Reshaping a minibinder for DNA polymerase III subunit psi

The surface in play is a mostly helical patch on the psi subunit of Photobacterium DNA polymerase III, formed by the C-terminal helix and a short stretch from the middle of the chain. A 70-residue minibinder covers it. All structures and changes in binding here are computed, and none has been checked by experiment.

Target: MKQRDLQLMKAIGLTYWQIRKPGFFPEQEQPMIDLPDTCQLLFVCDEELDEHDRWLFGRILGSMKLTPEQALCIPAAAVEQVREHHLKWCWVAGCEAAHPAGCQLLTSPSLKSMHTNPGAKKALWQQICSYDA

Starting binder: SKISVKEFKEILKKYGFTWDEIIDIFKDNNPEKAKLLEKAEENDEDDVDDEEVQRLMSKIVEKLIIMFGN

In silico complex, binder last:
């Protein structure tokens, strides 16, 4: 990931787990990740989010009574590195990942595809409603 | 304020949901909520006095507006 791409991810208000150093990617070390106690939702996706995607993300968080500070975005490959957490939700979007124990799984297509797929928004809402209503 | 089952169904239809779809959401994980809604439909669609049913319908409407409202 280029330095400008990392700065863009920070500018859209999501904390993105950096899994690569410039010029080097050591596969032999897999650091365990302890999520902040304030993190209620883990958003798992492998795609870059643009402004429109992050707007939709914020609306979906709002329906769960969550703020952006209560969510973290990580790639699918990093989910198995999560150790300690206080998550209520793990939302896997447009990818395949195991989810951490002790939280409820939400699945959907990528945010990018959901803008033009009303059925995907409906299906995600039904999952949220089944647990939170 | 209170909403009737009839008004609730019209709100659901506005957002692209049916009554049966809402009932089905709860059947696996919250069968008590599914039964509450089913009984409310059978007993009095126009005048629902049950506070628990009113709270549930209101919460569903709120979630619909937040996610699908313009």
């Amino acid at each position: 990931m280029k330095q400008r791409d990392l700065q863009l991810m920070k500018a859209i208000g999501l904390t993105y787990w950096q899994i690569r150093k410039p010029g080097f990617f050591p596969e032999q070390e897999q650091p365990m990740i302890d999520l902040p106690d304030t993190c209620q939702l883990l958003f798992v996706c492998d795609e870059e989010l643009d402004e429109h995607d992050r707007w939709l993300f914020g609306r979906i968080l709002g329906s769960m009574k969550l703020t952006p500070e209560q969510a973290l975005c990580i790639p699918a490959a990093a989910v198995e590195q999560v150790r300690e957490h206080h998550l209520k939700w793990c939302w896997v979007a447009g990818c395949e990942a195991a989810h951490p124990a002790g939280c409820q799984l939400l699945t959907s297509p990528s945010l990018k595809s959901m803008h033009t797929n009303p059925g995907a928004k409906k299906a995600l809402w039904q999952q949220i409603c089944s647990y939170d209503a | 304020s209170k909403i009737s089952v009839k008004e609730f169904k019209e709100i659901l239809k506005k957002y692209g949901f049916t009554w049966d779809e809402i009932i089905d959401i709860f059947k696996d994980n919250n069968p008590e909520k599914a039964k509450l809604l089913e009984k409310a439909e059978e007993n009095d669609e126009d005048d629902v006095d049950d506070e628990e049913v009113q709270r549930l319908m209101s919460k569903i409407v709120e979630k619909l507006i937040i996610m699908f409202g313009n």

Each variant makes one substitution in the binder and is compared with the baseline, the best design up to that point.

Q: The binder's loop residue Asn30 only grazes the target's Ser130. Is N30H predicted to outperform the baseline at binding?

A: No, they perform alike. Histidine hydrogen-bonds to the backbone of the target's Tyr131 and touches Ala133, but some packing is lost elsewhere, perhaps cancelling the gain. Asn30 stays.

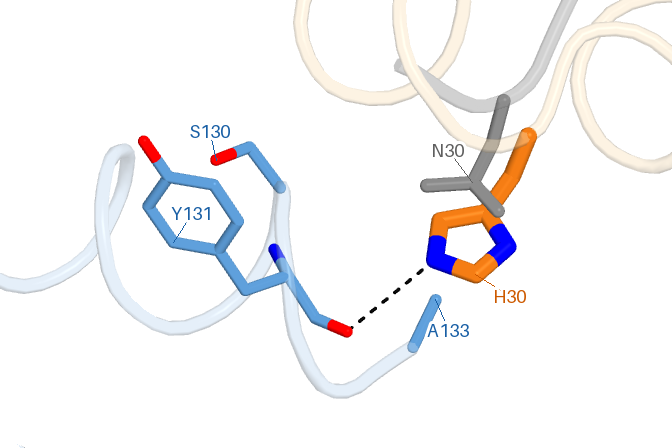
N30H beside the target's Ser130, Tyr131 and Ala133, with the old side chain gray, the new one orange and target residues blue. The close-ups each come from a single predicted structure, whose polar contacts are dashed; a bond that most other predictions lack is treated as absent in the text.

Q: Phe17, in a binder loop, rests against the target's Lys122, Trp125 and Gln126. Would binding suffer with F17W?

A: Yes, it is predicted to suffer. Tryptophan reaches the same residues, while the binder's Lys63 loses a backbone hydrogen bond to the target's Trp125. The larger ring may nudge the binder out of position.

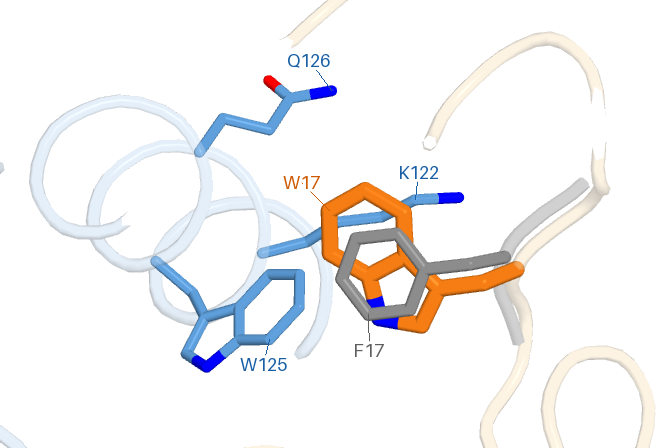
F17W with the target's Lys122, Trp125 and Gln126.

Q: Glu21, in the binder's second helix, forms a salt bridge with the target's Lys122. How does E21Y look for binding?

A: Poor; predicted binding deteriorates. Tyrosine lies against Lys122 and hydrogen-bonds to the target's Gln126, which loses touch with the binder's Phe17. The bulky ring may be crowding a useful neighbor.

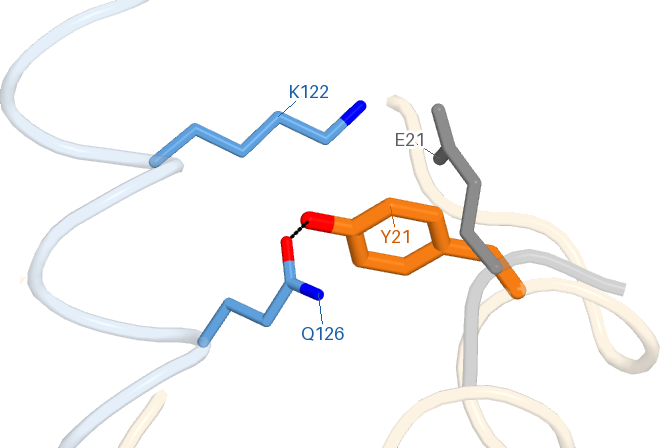
E21Y with the target's Lys122 and Gln126.

Q: Ile66, in the binder's fourth helix, touches the target's Gly62 and Ser63 and makes a backbone hydrogen bond to Arg59. What happens to binding with I66T?

A: It is expected to stay put. Threonine, smaller but similarly branched, keeps all these contacts. The baseline retains isoleucine.

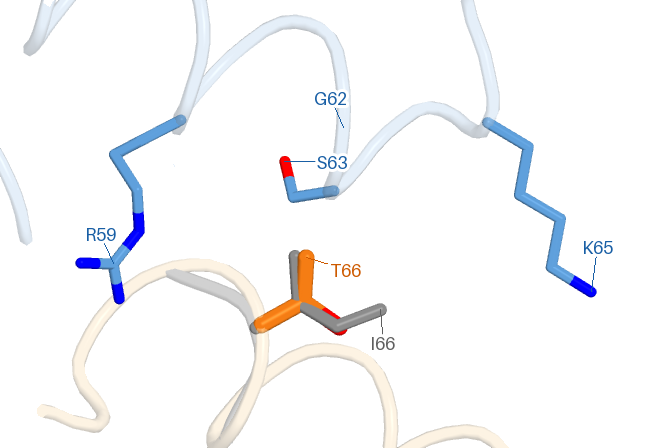
I66T near the target's Arg59, Gly62, Ser63 and Lys65.

Q: Next door, the binder's Met67 sits among the target's Ile60, Lys121, Leu124 and Trp125. Would ordering M67F give me a better binder?

A: Yes, a better one by prediction. Phenylalanine keeps those partners and adds the target's Ser63 and Ile128. A rigid, flat ring probably fills this largely hydrophobic pocket better than a flexible chain. M67F joins the baseline.

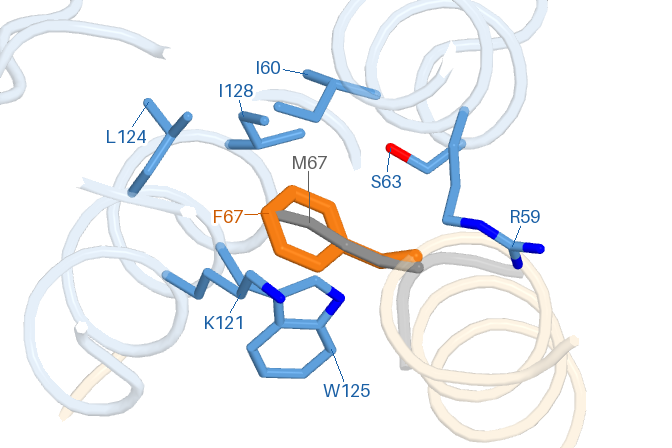
M67F among the target's Ile60, Ser63, Lys121, Leu124, Trp125 and Ile128.

Q: With Phe67 in place, the binder's Ile66 still contacts the target's Arg59, Gly62 and Ser63. How does I66T stack up now?

A: Roughly level in predicted binding. Threonine keeps only a faint contact with Ser63, so this baseline seems to tolerate a looser fit here. Ile66 remains.

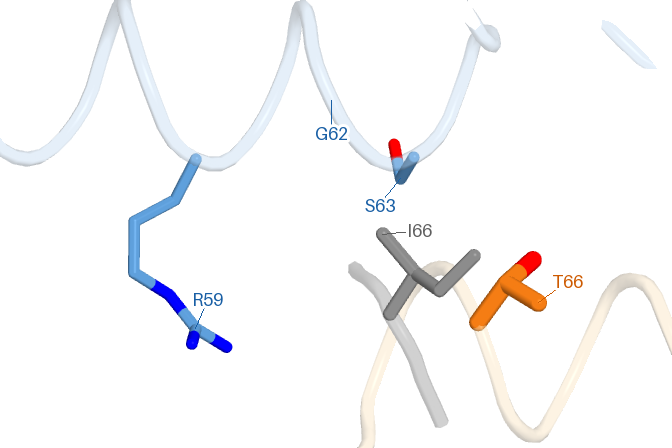
I66T near the target's Arg59, Gly62 and Ser63.

Q: Leu64, also in the binder's fourth helix, leans on the target's Trp125. Does L64M outperform the baseline?

A: Yes, it is predicted to bind better. Methionine has the same partner, so the contacts alone don't explain the gain, though an unbranched chain might settle more comfortably against the indole ring. L64M is carried forward.

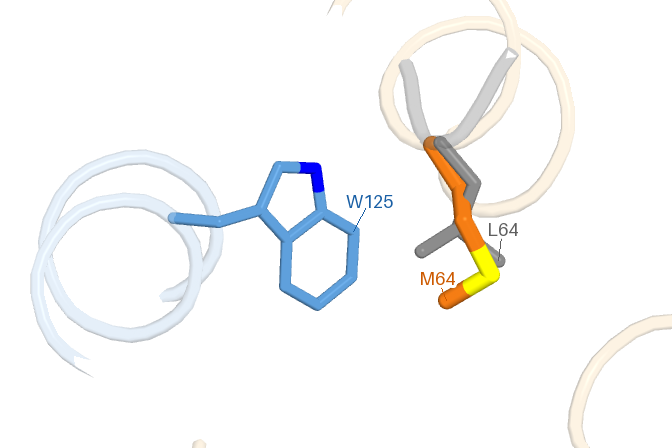
L64M with the target's Trp125.

Q: The binder's C-terminal Asn70 just brushes the target's Arg59. If N70Q were made, would binding suffer?

A: Yes, in the model it would. The longer glutamine finds no lasting partner on the target. Losing so faint a contact hardly explains the drop, and asparagine stays.

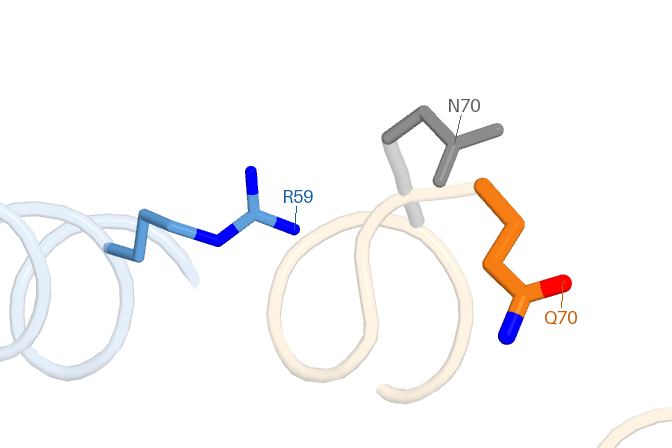
N70Q near the target's Arg59.

Q: The binder's Asn30 now hydrogen-bonds to the backbone of the target's Ser130. How does N30H look on this baseline?

A: Poor, with weaker binding predicted. Histidine touches the target's Ala133 but gives up that hydrogen bond, and other contacts slip too. The same substitution was harmless earlier, plausibly because asparagine then had no such bond to lose.

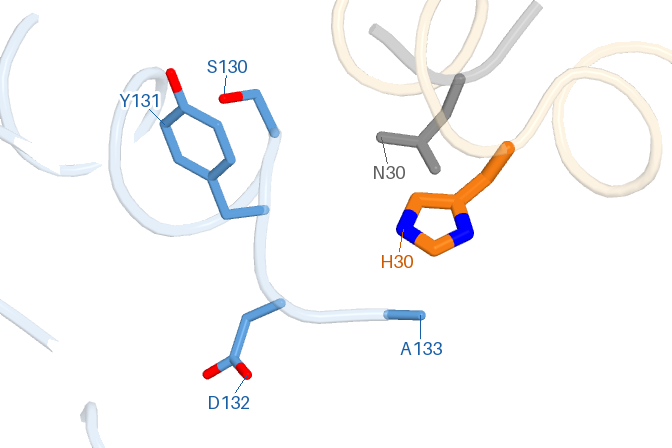
N30H beside the target's Ser130, Tyr131, Asp132 and Ala133.

Q: The binder's Phe67 nestles among the target's Ile60, Ser63, Lys121, Leu124 and Trp125. What happens to binding with F67A?

A: It is predicted to fall sharply, and the binder can no longer be placed reliably on the target. A lone methyl group would leave the pocket mostly empty, which suggests that the ring anchors the complex.

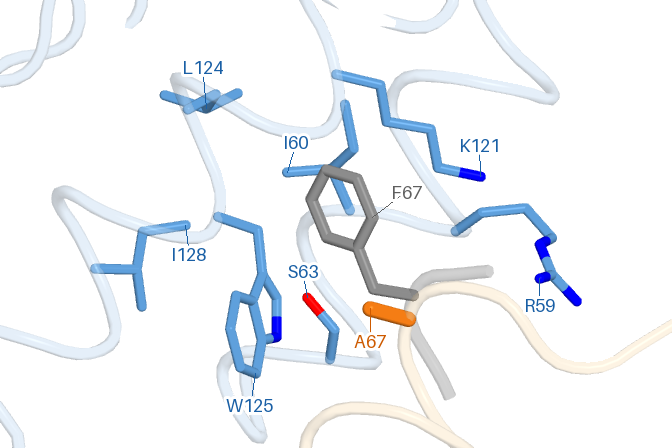
F67A among the target's Ile60, Ser63, Lys121, Leu124 and Trp125.

Q: Gly16, in a binder loop, makes a backbone hydrogen bond to the target's Lys122. Would ordering G16Q give me a better binder?

A: No, a worse one is expected. That bond survives, but farther away the binder loses contacts with the target's Gly62 and Lys65. Glycine may allow a loop shape that glutamine finds awkward.

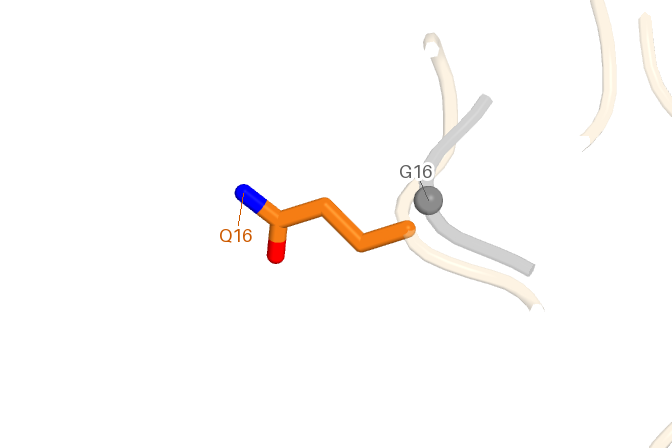
G16Q, with no target residue close enough to be drawn.

Q: Phe26, in the binder's second helix, lies against the target's Cys129 and Ala133. How does F26L stack up against the baseline?

A: Ahead of it in predicted binding. Leucine itself only skims Ala133, and the binder's Ile25 leaves the target's Trp125. However, the binder's Asn29 gains a hydrogen bond to the target's Ser130 backbone and contact with Tyr131. The smaller side chain may let this helix reseat itself. F26L enters the baseline.

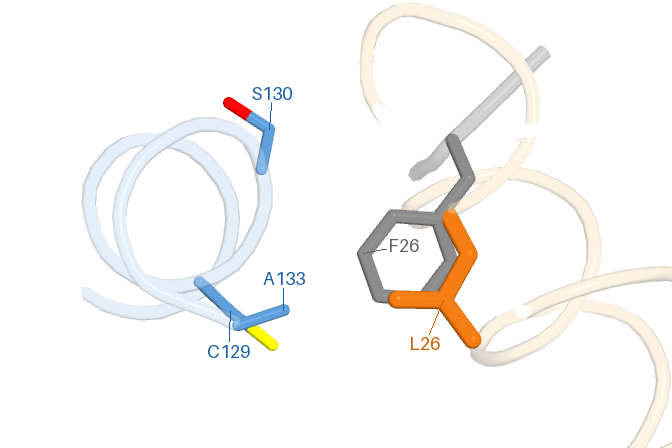
F26L with the target's Cys129, Ser130 and Ala133.

Q: The binder's Phe67 occupies its pocket by the target's Leu124 and Trp125, and its backbone now hydrogen-bonds to the target's Arg59. Does F67Y outperform the baseline?

A: No, it is predicted to underperform by a wide margin. Tyrosine hydrogen-bonds to the target's Lys121 backbone but loses Leu124 and Arg59. The pocket probably has little room for an added polar hydroxyl.

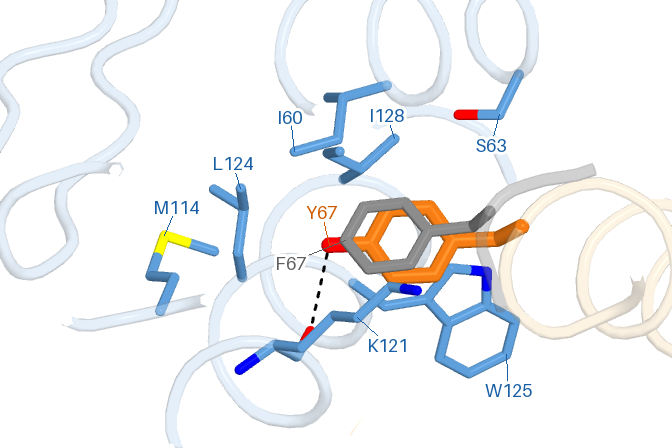
F67Y among the target's Ile60, Ser63, Lys121, Leu124 and Trp125.

Q: F67M would return that same pocket-filling phenylalanine to the original methionine. Would binding suffer?

A: Yes, heavily, according to the prediction. Methionine touches the same pocket residues, and its backbone hydrogen bond goes to the target's Lys121 instead of Arg59. The ring's shape and rigidity seem to matter beyond which residues it reaches, so Phe67 stays.

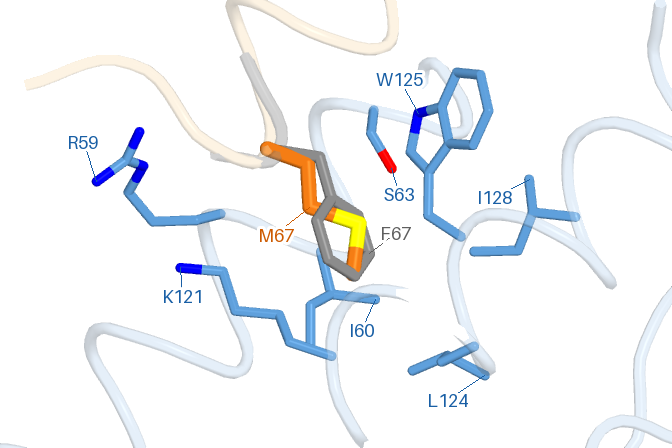
F67M among the target's Arg59, Ile60, Lys121, Leu124 and Trp125.

Q: Glu62, in the binder's fourth helix, forms a salt bridge with the target's Lys65. How does E62D look?

A: Unremarkable, with predicted binding unchanged. The shorter aspartate makes no steady contact with the target, suggesting that the bridge contributes little. Glu62 is retained.

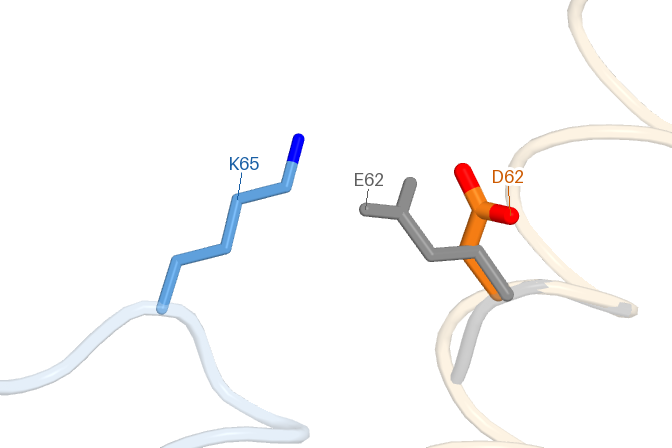
E62D near the target's Lys65.

Q: The binder's Glu21 still pairs with the target's Lys122. What happens to binding with E21V?

A: It likely stays put, going by the model. Valine drops the salt bridge and only grazes the target's Gln126. Tyrosine's earlier trouble here therefore looks more like bulk than lost charge. The baseline keeps glutamate.

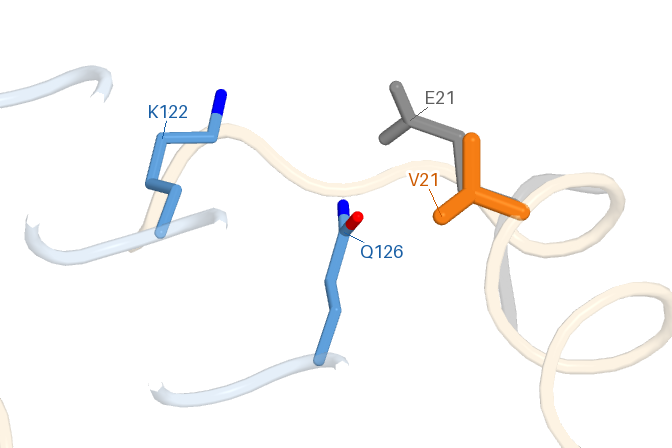
E21V with the target's Lys122 and Gln126.

Q: The binder's Phe17 continues to touch the target's Lys122, Trp125 and Gln126. Would ordering F17Y give me a better binder?

A: No, a worse binder is predicted, even though tyrosine keeps those contacts and adds a hydrogen bond to the Lys122 backbone. Taken with the tryptophan result, this hints at a site already sized for phenylalanine.

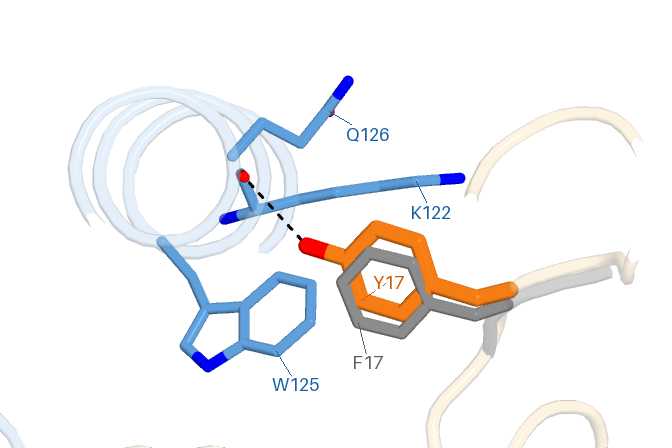
F17Y with the target's Lys122, Trp125 and Gln126.

Q: Phe68, at the end of the binder's fourth helix, covers the target's Lys121, Lys122 and Trp125. How does F68K stack up?

A: Far behind in predicted binding, with no trustworthy arrangement of the complex. The substitution removes an aromatic surface and would put a positive charge beside two target lysines; either could be responsible.

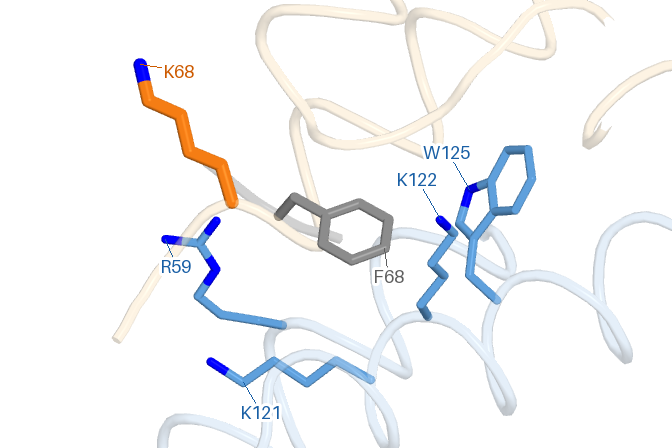
F68K near the target's Arg59, Lys121, Lys122 and Trp125.

Q: The binder's Ile66 now touches just the target's Gly62 and Ser63. Does I66T outperform this baseline?

A: No, it is predicted to underperform. Threonine keeps both contacts, so they don't explain the loss. A substitution that was twice neutral can apparently become costly as its surroundings change. Ile66 stays.

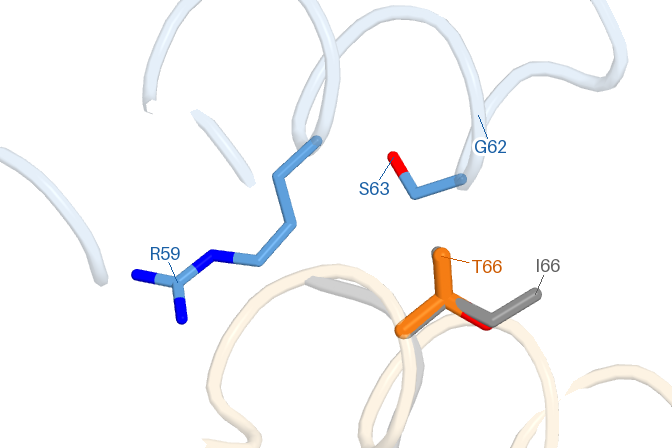
I66T near the target's Arg59, Gly62 and Ser63.

The best design carries F26L, L64M and M67F. It is predicted to bind far better than the starting binder, with a confidently modelled interface.

Final binder: SKISVKEFKEILKKYGFTWDEIIDILKDNNPEKAKLLEKAEENDEDDVDDEEVQRLMSKIVEKMIIFFGN

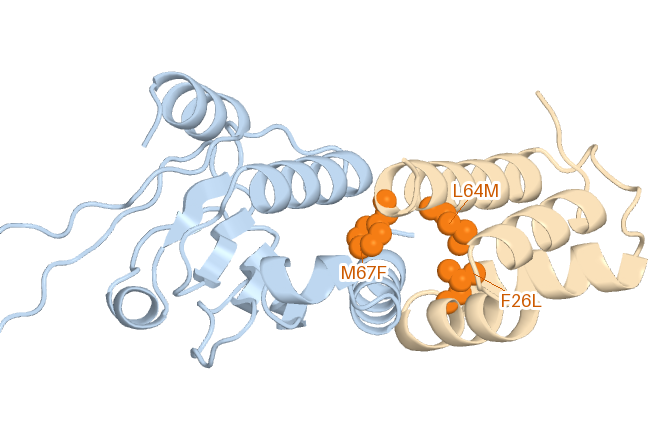
The whole final complex, with the target pale blue, the binder pale orange and the side chains that differ from the start as orange spheres.

The predictions favor a hydrophobic cluster around the target's Trp125. Binder position 67 wants phenylalanine in the pocket lined by the target's Ile60, Leu124 and Trp125; alanine, methionine and tyrosine all do much worse. The binder's Phe68 and Phe17 cover the target's Lys122 and Trp125, and methionine beats leucine at binder position 64. Avoid lysine at 68 and larger rings at 17.

Toward the target's C-terminus, the models prefer leucine to phenylalanine at binder position 26, with Asn29 and Asn30 hydrogen-bonding to the target's Ser130 backbone. The binder's Gly16, Ile66 and Asn70 are best left alone on this evidence. The salt bridges from its Glu21 and Glu62 each look dispensable, though tyrosine at 21 is unwelcome. Overall, a close nonpolar fit appears to count for more here than an extra hydrogen bond.